The target was the sporulation protein YqfC from Eubacteriales.

Target sequence: MQEHAREAVVSALKLPKDVMMGEVLLSFIGRQAVLIENYRSIVLYTDTLVKLQARNCRVLIHGARLTIEYYTSDEMRIAGFIQSVEFESS

Starting nanobody, numbered sequentially along the chain: EVQLVESGGGLVQPGGSLRLSCAASGVSSSAILMGWFRQAPGKGREFVATHLSIGTDTRTNYADSVKGRFTISRDNAGNSVYLQMNSLRAEDTAVYYCLFLAYGRDDGGRARTYWGQGTQVTVSS

The predicted pose of the binder on its target:
């Protein structure tokens, strides 16, 4: 479940490439953090909203004290108090 | 170690202007995103402005309360961010913090969020 998925997400991202192609992937550690893969760019970064552009949608992470803990070309981790996730058509 | 140092705060009369600066050291390249947040006494830290640079494109975003009065900018090297604050009001009184999403020299290819220690802006007649 989330405890199993947390370690699997960090250490063994061996998900099939076909499943990961093109789709944004979100992996939650409860309300404390979300790991996001396959995004294209940051649209907005505030303490209450991180908005990302993905291939076919925008992903809105709503919360409080949101921080991007780390960011690479492949993944980012957002921490804080996550309250909701919303998808918009792009 | 990445360090951010804000400067340019001070006491100013309503309607006045200030220019904040924030310089980063210990970064390996231009920051992905730079911004300003502020914290008034007794309140949480709130978003003020961000500047996002990707290649030759730029994008700025402002809190509604400062739009039209504040302008965020950066230097060409991407190591400093500025906030020009015009038409200041008493409600702008706060400690202002800069934020960088940036690669440190020893971060192993991950960018991280770094915060400055803050500079006081006081708008008072």
């Amino acid at each position: 479940m989330q405890e199993h998925a947390r370690e699997a997400v960090v250490s063994a991202l061996k998900l099939p490439k076909d499943v990961m192609m093109g789709e944004v992937l979100l992996s939650f550690i409860g309300r404390q953090a979300v790991l996001i893969e396959n995004y294209r760019s940051i649209v907005l970064y505030t303490d209450t909203l991180v908005k990302l552009q993905a291939r076919n949608c925008r992903v809105l992470i709503h919360g409080a004290r949101l921080t991007i803990e780390y960011y690479t070309s492949d993944e980012m981790r957002i921490a804080g108090f996550i309250q909701s996730v919303e998808f918009e058509s792009s | 170690e990445v360090q951010l140092v804000e400067s340019g705060g001070g006491l100013v009369q309503p309607g006045g202007s200030l220019r904040l600066s924030c310089a980063a050291s210990g970064v390996s390249s231009s920051a992905i995103l730079m911004g300003w947040f502020r914290q008034a006494p007794g309140k949480g830290r709130e978003f003020v402005a961000t500047h996002l640079s990707i290649g030759t494109d730029t994008r700025t975003n402002y809190a509604d309360s400062v739009k039209g009065r504040f302008t965020i900018s950066r230097d060409n090297a991407g190591n400093s961010v500025y906030l020009q604050m015009n038409s200041l009001r008493a409600e702008d009184t706060a400690v202002y913090y800069c934020l960088f999403l940036a690669y440190g020299r020893d971060d192993g290819g991950r960018a991280r969020t770094y915060w400055g220690q803050g500079t006081q802006v006081t708008v008072s007649s």

All structures and outcomes here come from computational prediction, and none was measured in an assay.

## Variant 1: A111→G

The A111→G edit in CDR3 looked like a large improvement in predicted binding. Alanine had rested against target Y71 and formed a backbone-to-backbone hydrogen bond with it. Glycine gave up the side-chain contact but kept the bond. The backbone of Y71 also gained hydrogen bonding or retained it across the loop: binder L101 and A102 now made backbone hydrogen bonds to that residue, and L101 reached target Y45. Removing the methyl group may have let the loop settle closer to the target. This variant became the working design.

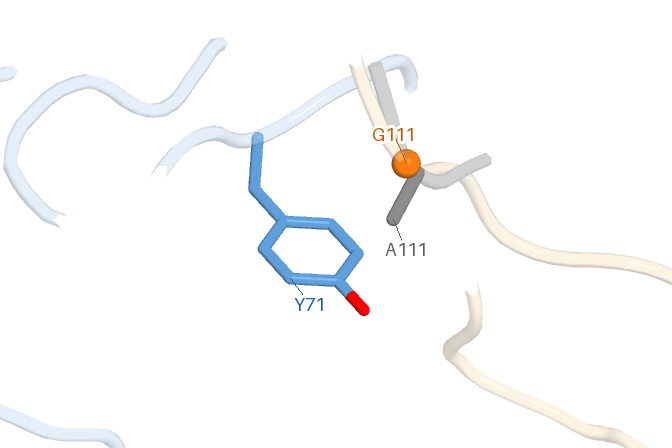
The A111→G edit beside target Y71, with the old side chain in gray, the new one in orange and target residues in blue. Throughout, dashed lines are the polar contacts of just the one model drawn; the text goes by what most predictions agree on, which may be fewer bonds.

## Variant 2: L52→V

With L52→V in CDR2, affinity was estimated to be close to that of the working design. Leucine had lain against target I42 and V43, whereas the shorter valine only grazed I42. Binder R59 picked up contact with V43, and binder N61 formed a hydrogen bond to the V43 backbone, which may have offset the loss. The edit was not kept.

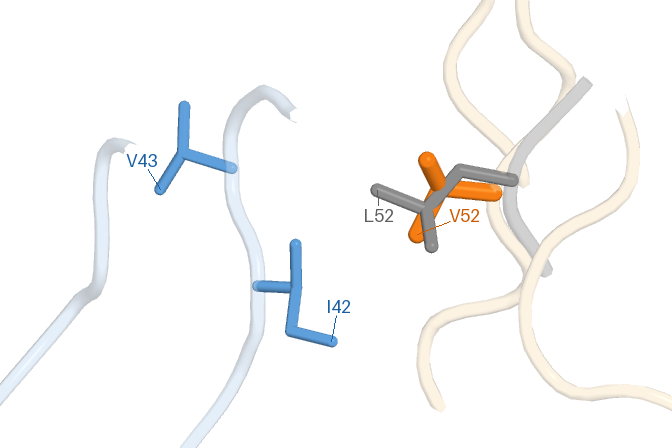
The L52→V edit with target I42 and V43.

## Variant 3: L33→I

The L33→I variant, edited in CDR1, was predicted to bind far worse. Leucine had contacted target Y45, and isoleucine touched both Y45 and I42, so lost contact did not explain the result. The two side chains are equal in size but branch at different points, suggesting that this site depended on the particular shape of leucine. L33 was retained.

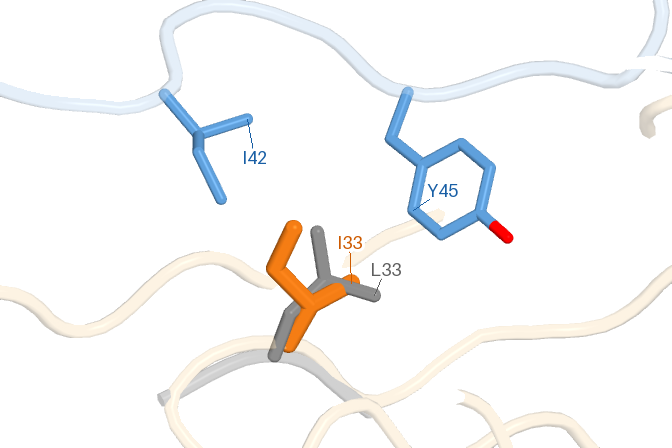
The L33→I edit with target I42 and Y45.

## Variant 4: Y103→H

The modelled complex bearing Y103→H in CDR3 was likely no tighter or looser than that of the working design. Tyrosine and histidine both lay against target Y71. A smaller, more polar aromatic ring apparently served equally well, and the working design stayed as it was.

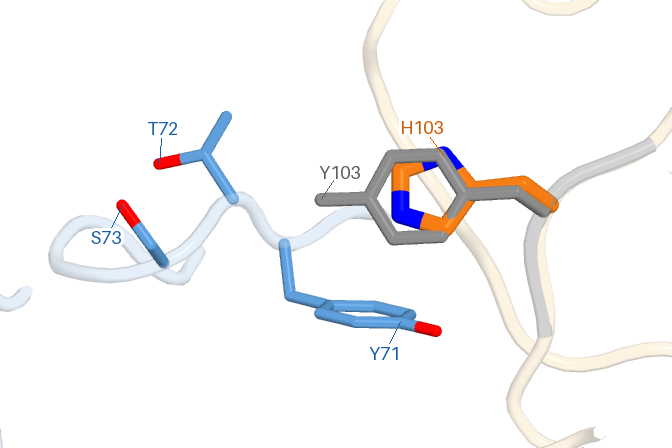
The Y103→H edit with target Y71, T72 and S73.

## Variant 5: G111→R

The G111→R edit looked like a large step backward in predicted binding. Glycine had supplied the CDR3 backbone hydrogen bond to target Y71. With arginine, the binder could not be placed reliably, so no new contacts could be assigned. A long, charged side chain probably did not fit where the two backbones met. Glycine was retained.

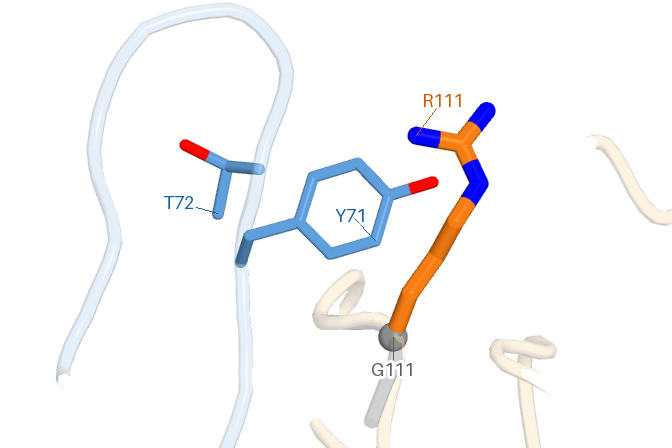
The G111→R edit with target Y71 and T72.

## Variant 6: L99→F

Affinity with L99→F in CDR3 was estimated to be much lower than that of the working design. Phenylalanine contacted target Y45, as leucine had, while the backbone hydrogen bond from binder A102 to target Y71 disappeared. The larger, rigid ring may have disturbed the seating of the loop, although the contacts alone did not account for so large a drop. The edit was discarded.

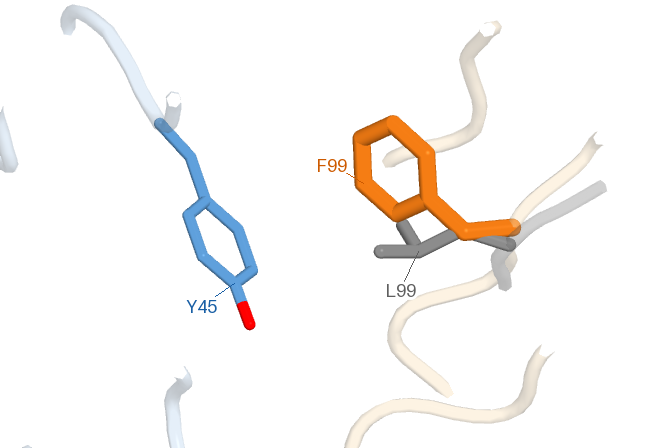
The L99→F edit with target Y45.

## Variant 7: R110→N

The R110→N variant, edited in CDR3, bound far worse in the prediction. Arginine had lain along target Y70, and asparagine touched both Y70 and T72. The contacts therefore offered no clear explanation. The length or positive charge of arginine may have mattered in a way that a short, neutral amide could not reproduce. R110 stayed.

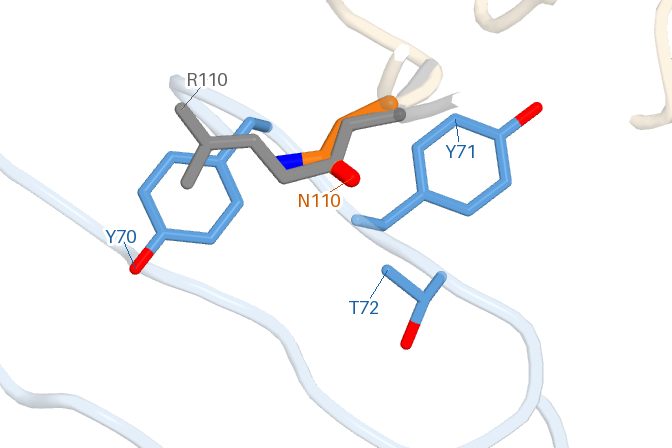
The R110→N edit with target Y70, Y71 and T72.

## Variant 8: T50→L

The complex bearing T50→L in CDR2 was predicted to be looser than that of the working design. Threonine had only brushed target Y45, whereas leucine pressed against target L44. The new hydrophobic contact brought no net benefit, possibly because the site suited a small, polar residue. The edit was dropped.

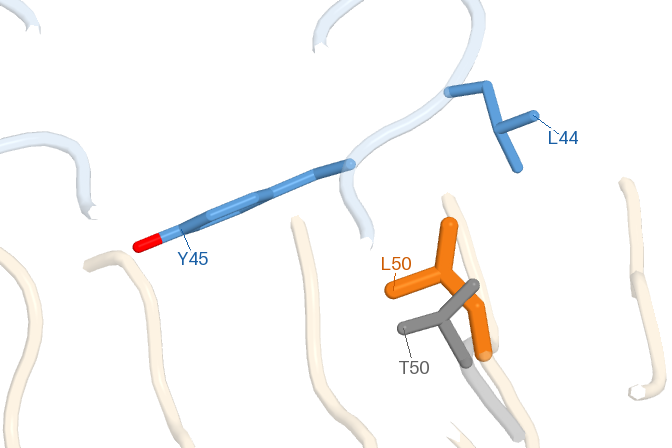
The T50→L edit with target L44 and Y45.

## Variant 9: G111→F

In the prediction, G111→F looked like a major setback. Glycine had bonded to the backbone of target Y71, but the phenylalanine variant gave no dependable binding arrangement. An aromatic side chain fared as poorly as a charged one, pointing to bulk as the likely problem at this CDR3 position. The working design was unchanged.

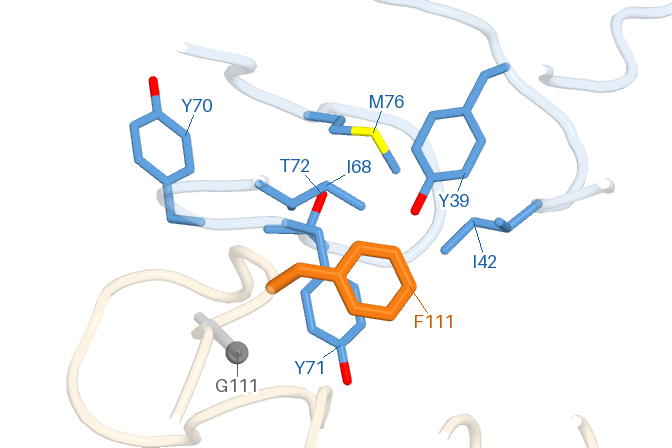
The G111→F variant laid onto the earlier design's pose, with target Y39, I42, I68, Y70, Y71, T72 and M76.

## Variant 10: A102→G

The affinity of the A102→G variant, edited in CDR3, was estimated to be higher than that of the working design. Alanine had made a backbone hydrogen bond to target Y71, whereas glycine only skimmed that residue. Binder L101 also lost its backbone hydrogen bond to Y71. These losses did not explain the gain, though glycine's wider range of backbone angles may have relieved strain in the loop. This variant, carrying both A111→G and A102→G, became the working design.

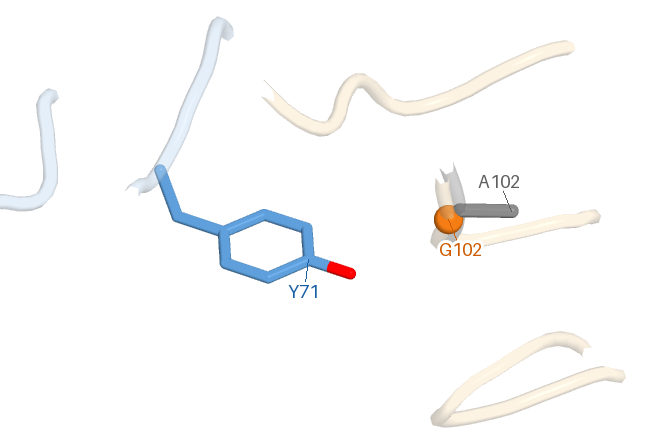
The A102→G edit with target Y71.

## Variant 11: G104→S

The G104→S variant was predicted to bind about equally well. Neither residue at this CDR3 position touched the target consistently. Binder R59 gained a hydrogen bond to the backbone of target V43, and binder R112 came against target Y70, with no evident benefit. The edit was not carried forward.

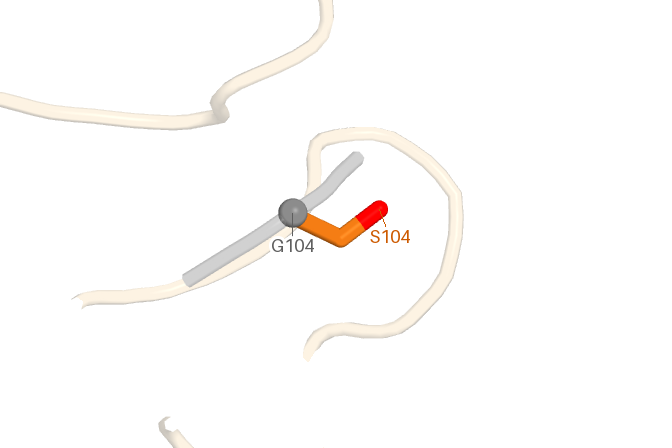
The G104→S edit, with no target residue near enough to be drawn.

## Variant 12: I32→V

The modelled complex bearing I32→V in CDR1 was likely about as tight as that of the working design. Valine preserved the contact that isoleucine had made with target Y71. Both are hydrophobic and branched at the β-carbon, and the extra carbon of isoleucine appeared dispensable. I32 remained in place.

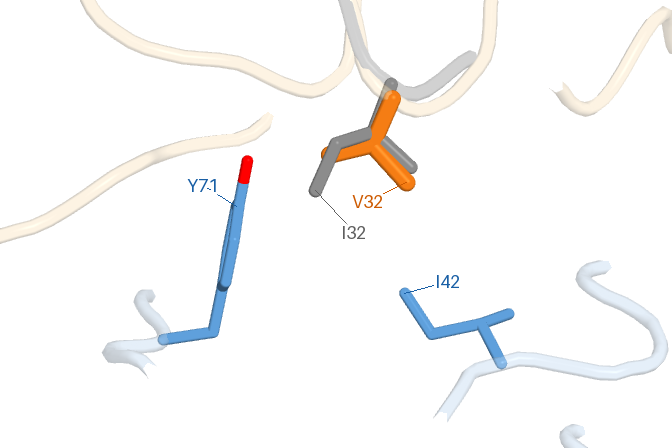
The I32→V edit with target I42 and Y71.

## Variant 13: G108→P

The G108→P edit in CDR3 looked like a large step backward for predicted affinity. Neither glycine nor proline made lasting contact with the target, and the only change, a new contact between binder R112 and target Y70, did not explain the drop. Proline restricts the backbone and lacks an amide hydrogen, so it may have disfavored the loop shape needed for binding. The edit was discarded.

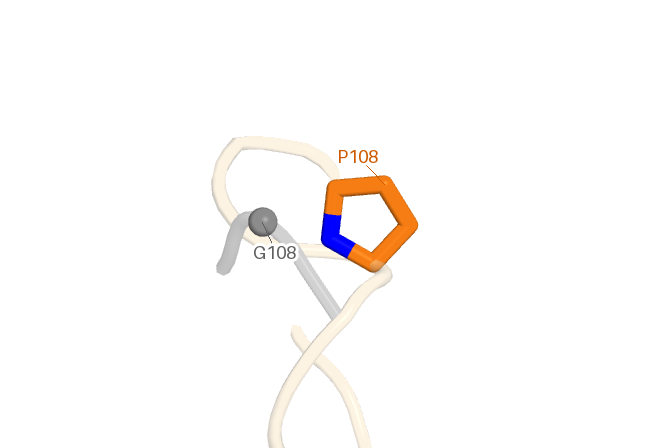
The G108→P edit, with the old binder laid onto the new pose and no target residue near enough to be drawn.

## Variant 14: R110→G

Affinity with R110→G was estimated to be lower than that of the working design. Arginine had rested on target Y70 and T72, while glycine made only glancing contact with Y70, Y71 and T72. The penalty was milder than that of asparagine in the earlier working design, so side-chain length alone did not order the outcomes. Both results nevertheless suggested a specific contribution from arginine, which was retained.

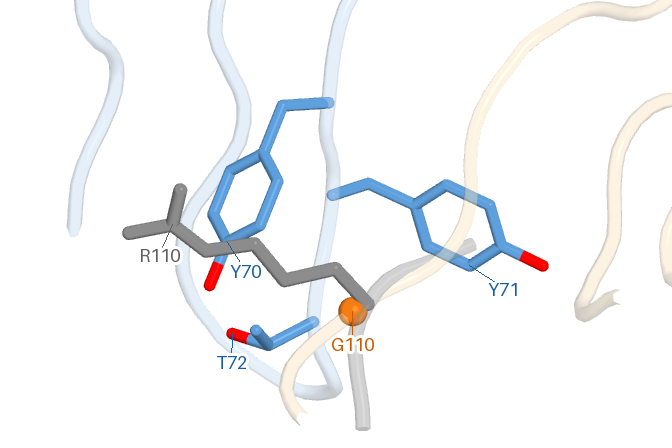
The R110→G edit with target Y70, Y71 and T72.

## Variant 15: L52→H

The L52→H variant probably bound about equally well, according to the prediction. Leucine had covered target I42 and V43. Histidine lost V43 but stayed against I42 and formed a hydrogen bond to its backbone. Together with the valine result, this suggested that the CDR2 site tolerated varied chemistry. The working design kept leucine.

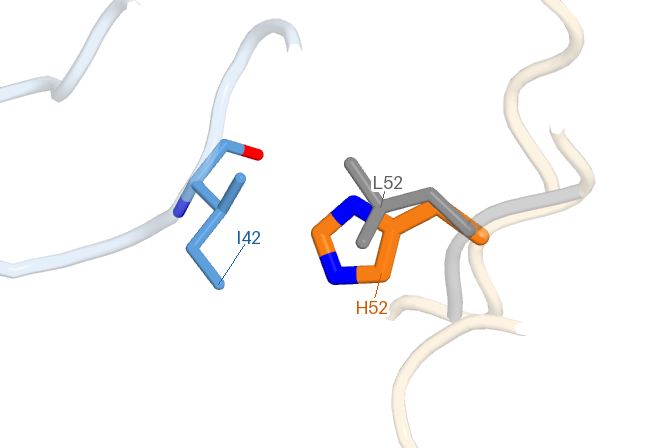
The L52→H edit beside target I42, with the old binder laid onto the new pose.

## Variant 16: L33→W

The complex bearing L33→W was predicted to be far looser than that of the working design. Leucine had contacted only target Y45, whereas tryptophan spread across I42, V43, L44 and Y45. Meanwhile, binder I32 lost target Y71, binder L52 lost V43, and binder L99 lost Y45. The large indole ring apparently made its contacts at the expense of its neighbors. As with isoleucine, a departure from leucine's shape seemed costly, and the edit was dropped.

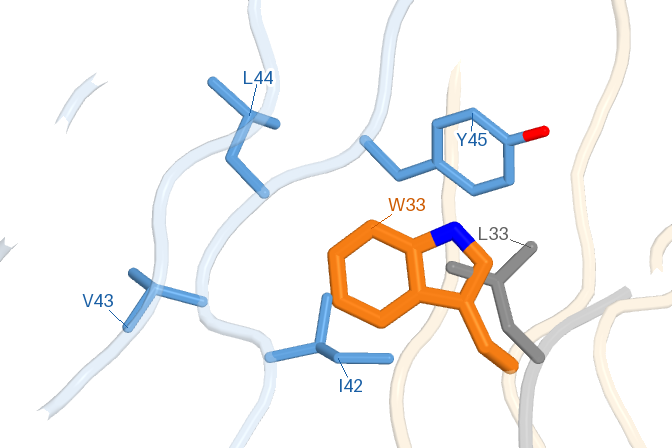
The L33→W edit with target I42, V43, L44 and Y45.

## Variant 17: T113→M

The T113→M edit in CDR3 looked like a step backward in modelled binding. Threonine had hydrogen bonded to target Y45 and to the backbone of target I68. Methionine, which lacks a hydroxyl group, replaced these bonds with nonpolar contacts to Y45, T67 and I68. Binder F37 gained contact with Y45, but binder L33 and L101 lost theirs. The small, polar threonine probably helped organize the interface around that tyrosine, and it was retained.

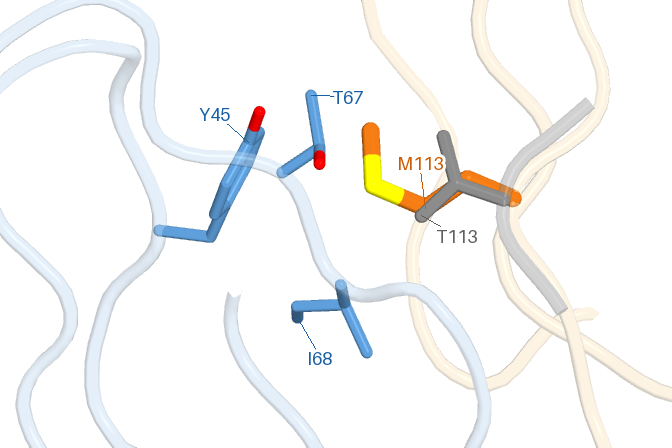
The T113→M edit with target Y45, T67 and I68.

## Variant 18: G111→L

The affinity of the G111→L variant was estimated to be far below that of the working design. Glycine had paired with the backbone of target Y71, whereas leucine left the binder's position on the target uncertain. Arginine, phenylalanine and leucine had thus all fared badly, and even alanine had trailed glycine, consistent with a site that had almost no room for a side chain. The edit was not kept.

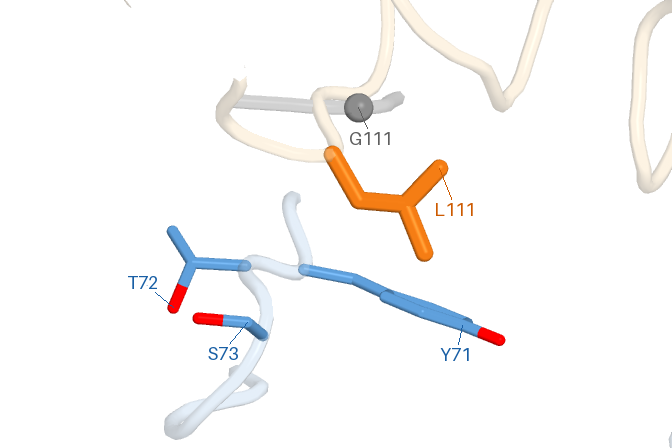
The G111→L edit with target Y71, T72 and S73.

## The final design

The best design overall was variant 10, which combined A111→G and A102→G. It was predicted to bind far better than the starting nanobody, and its interface was modelled with confidence.

Final sequence: EVQLVESGGGLVQPGGSLRLSCAASGVSSSAILMGWFRQAPGKGREFVATHLSIGTDTRTNYADSVKGRFTISRDNAGNSVYLQMNSLRAEDTAVYYCLFLGYGRDDGGRGRTYWGQGTQVTVSS

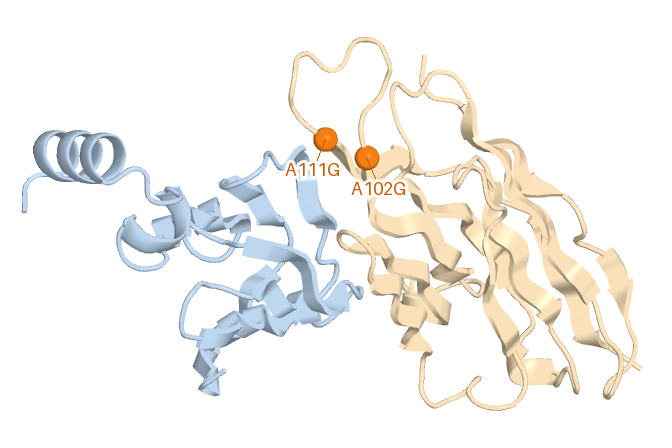
The whole final complex, with the target in pale blue, the binder in pale orange and the positions changed by A111→G and A102→G as orange spheres.

## What the predictions favored

The modelled interface centered on target Y45 and Y71, each on a strand. Around Y45, the predictions favored binder leucines at 33 and 99, joined by L101, which also contacted target I68 and Y71. They preferred the hydrogen-bonding threonine to methionine at binder position 113, facing Y45 and the I68 backbone. At Y71 they favored glycine at binder position 111, for close backbone pairing, and at 102, with arginine at 110 alongside target Y70 and T72. Framework residues F37 and F47 met target T46 and D47, and N61 met target L44, but these positions and L101 were never varied.

Other binder positions were more permissive: 32 accepted isoleucine or valine, 52 accepted leucine, valine or histidine, 103 accepted tyrosine or histidine, and 104 accepted glycine or serine. The predictions disfavored any side chain tried at 111, added bulk at 33, 50, 99 or 113, altered branching at 33, loss of arginine at 110, and proline at 108. Overall, they favored closely fitted side chains and a glycine-rich CDR3 over larger residues that merely touched more of the target.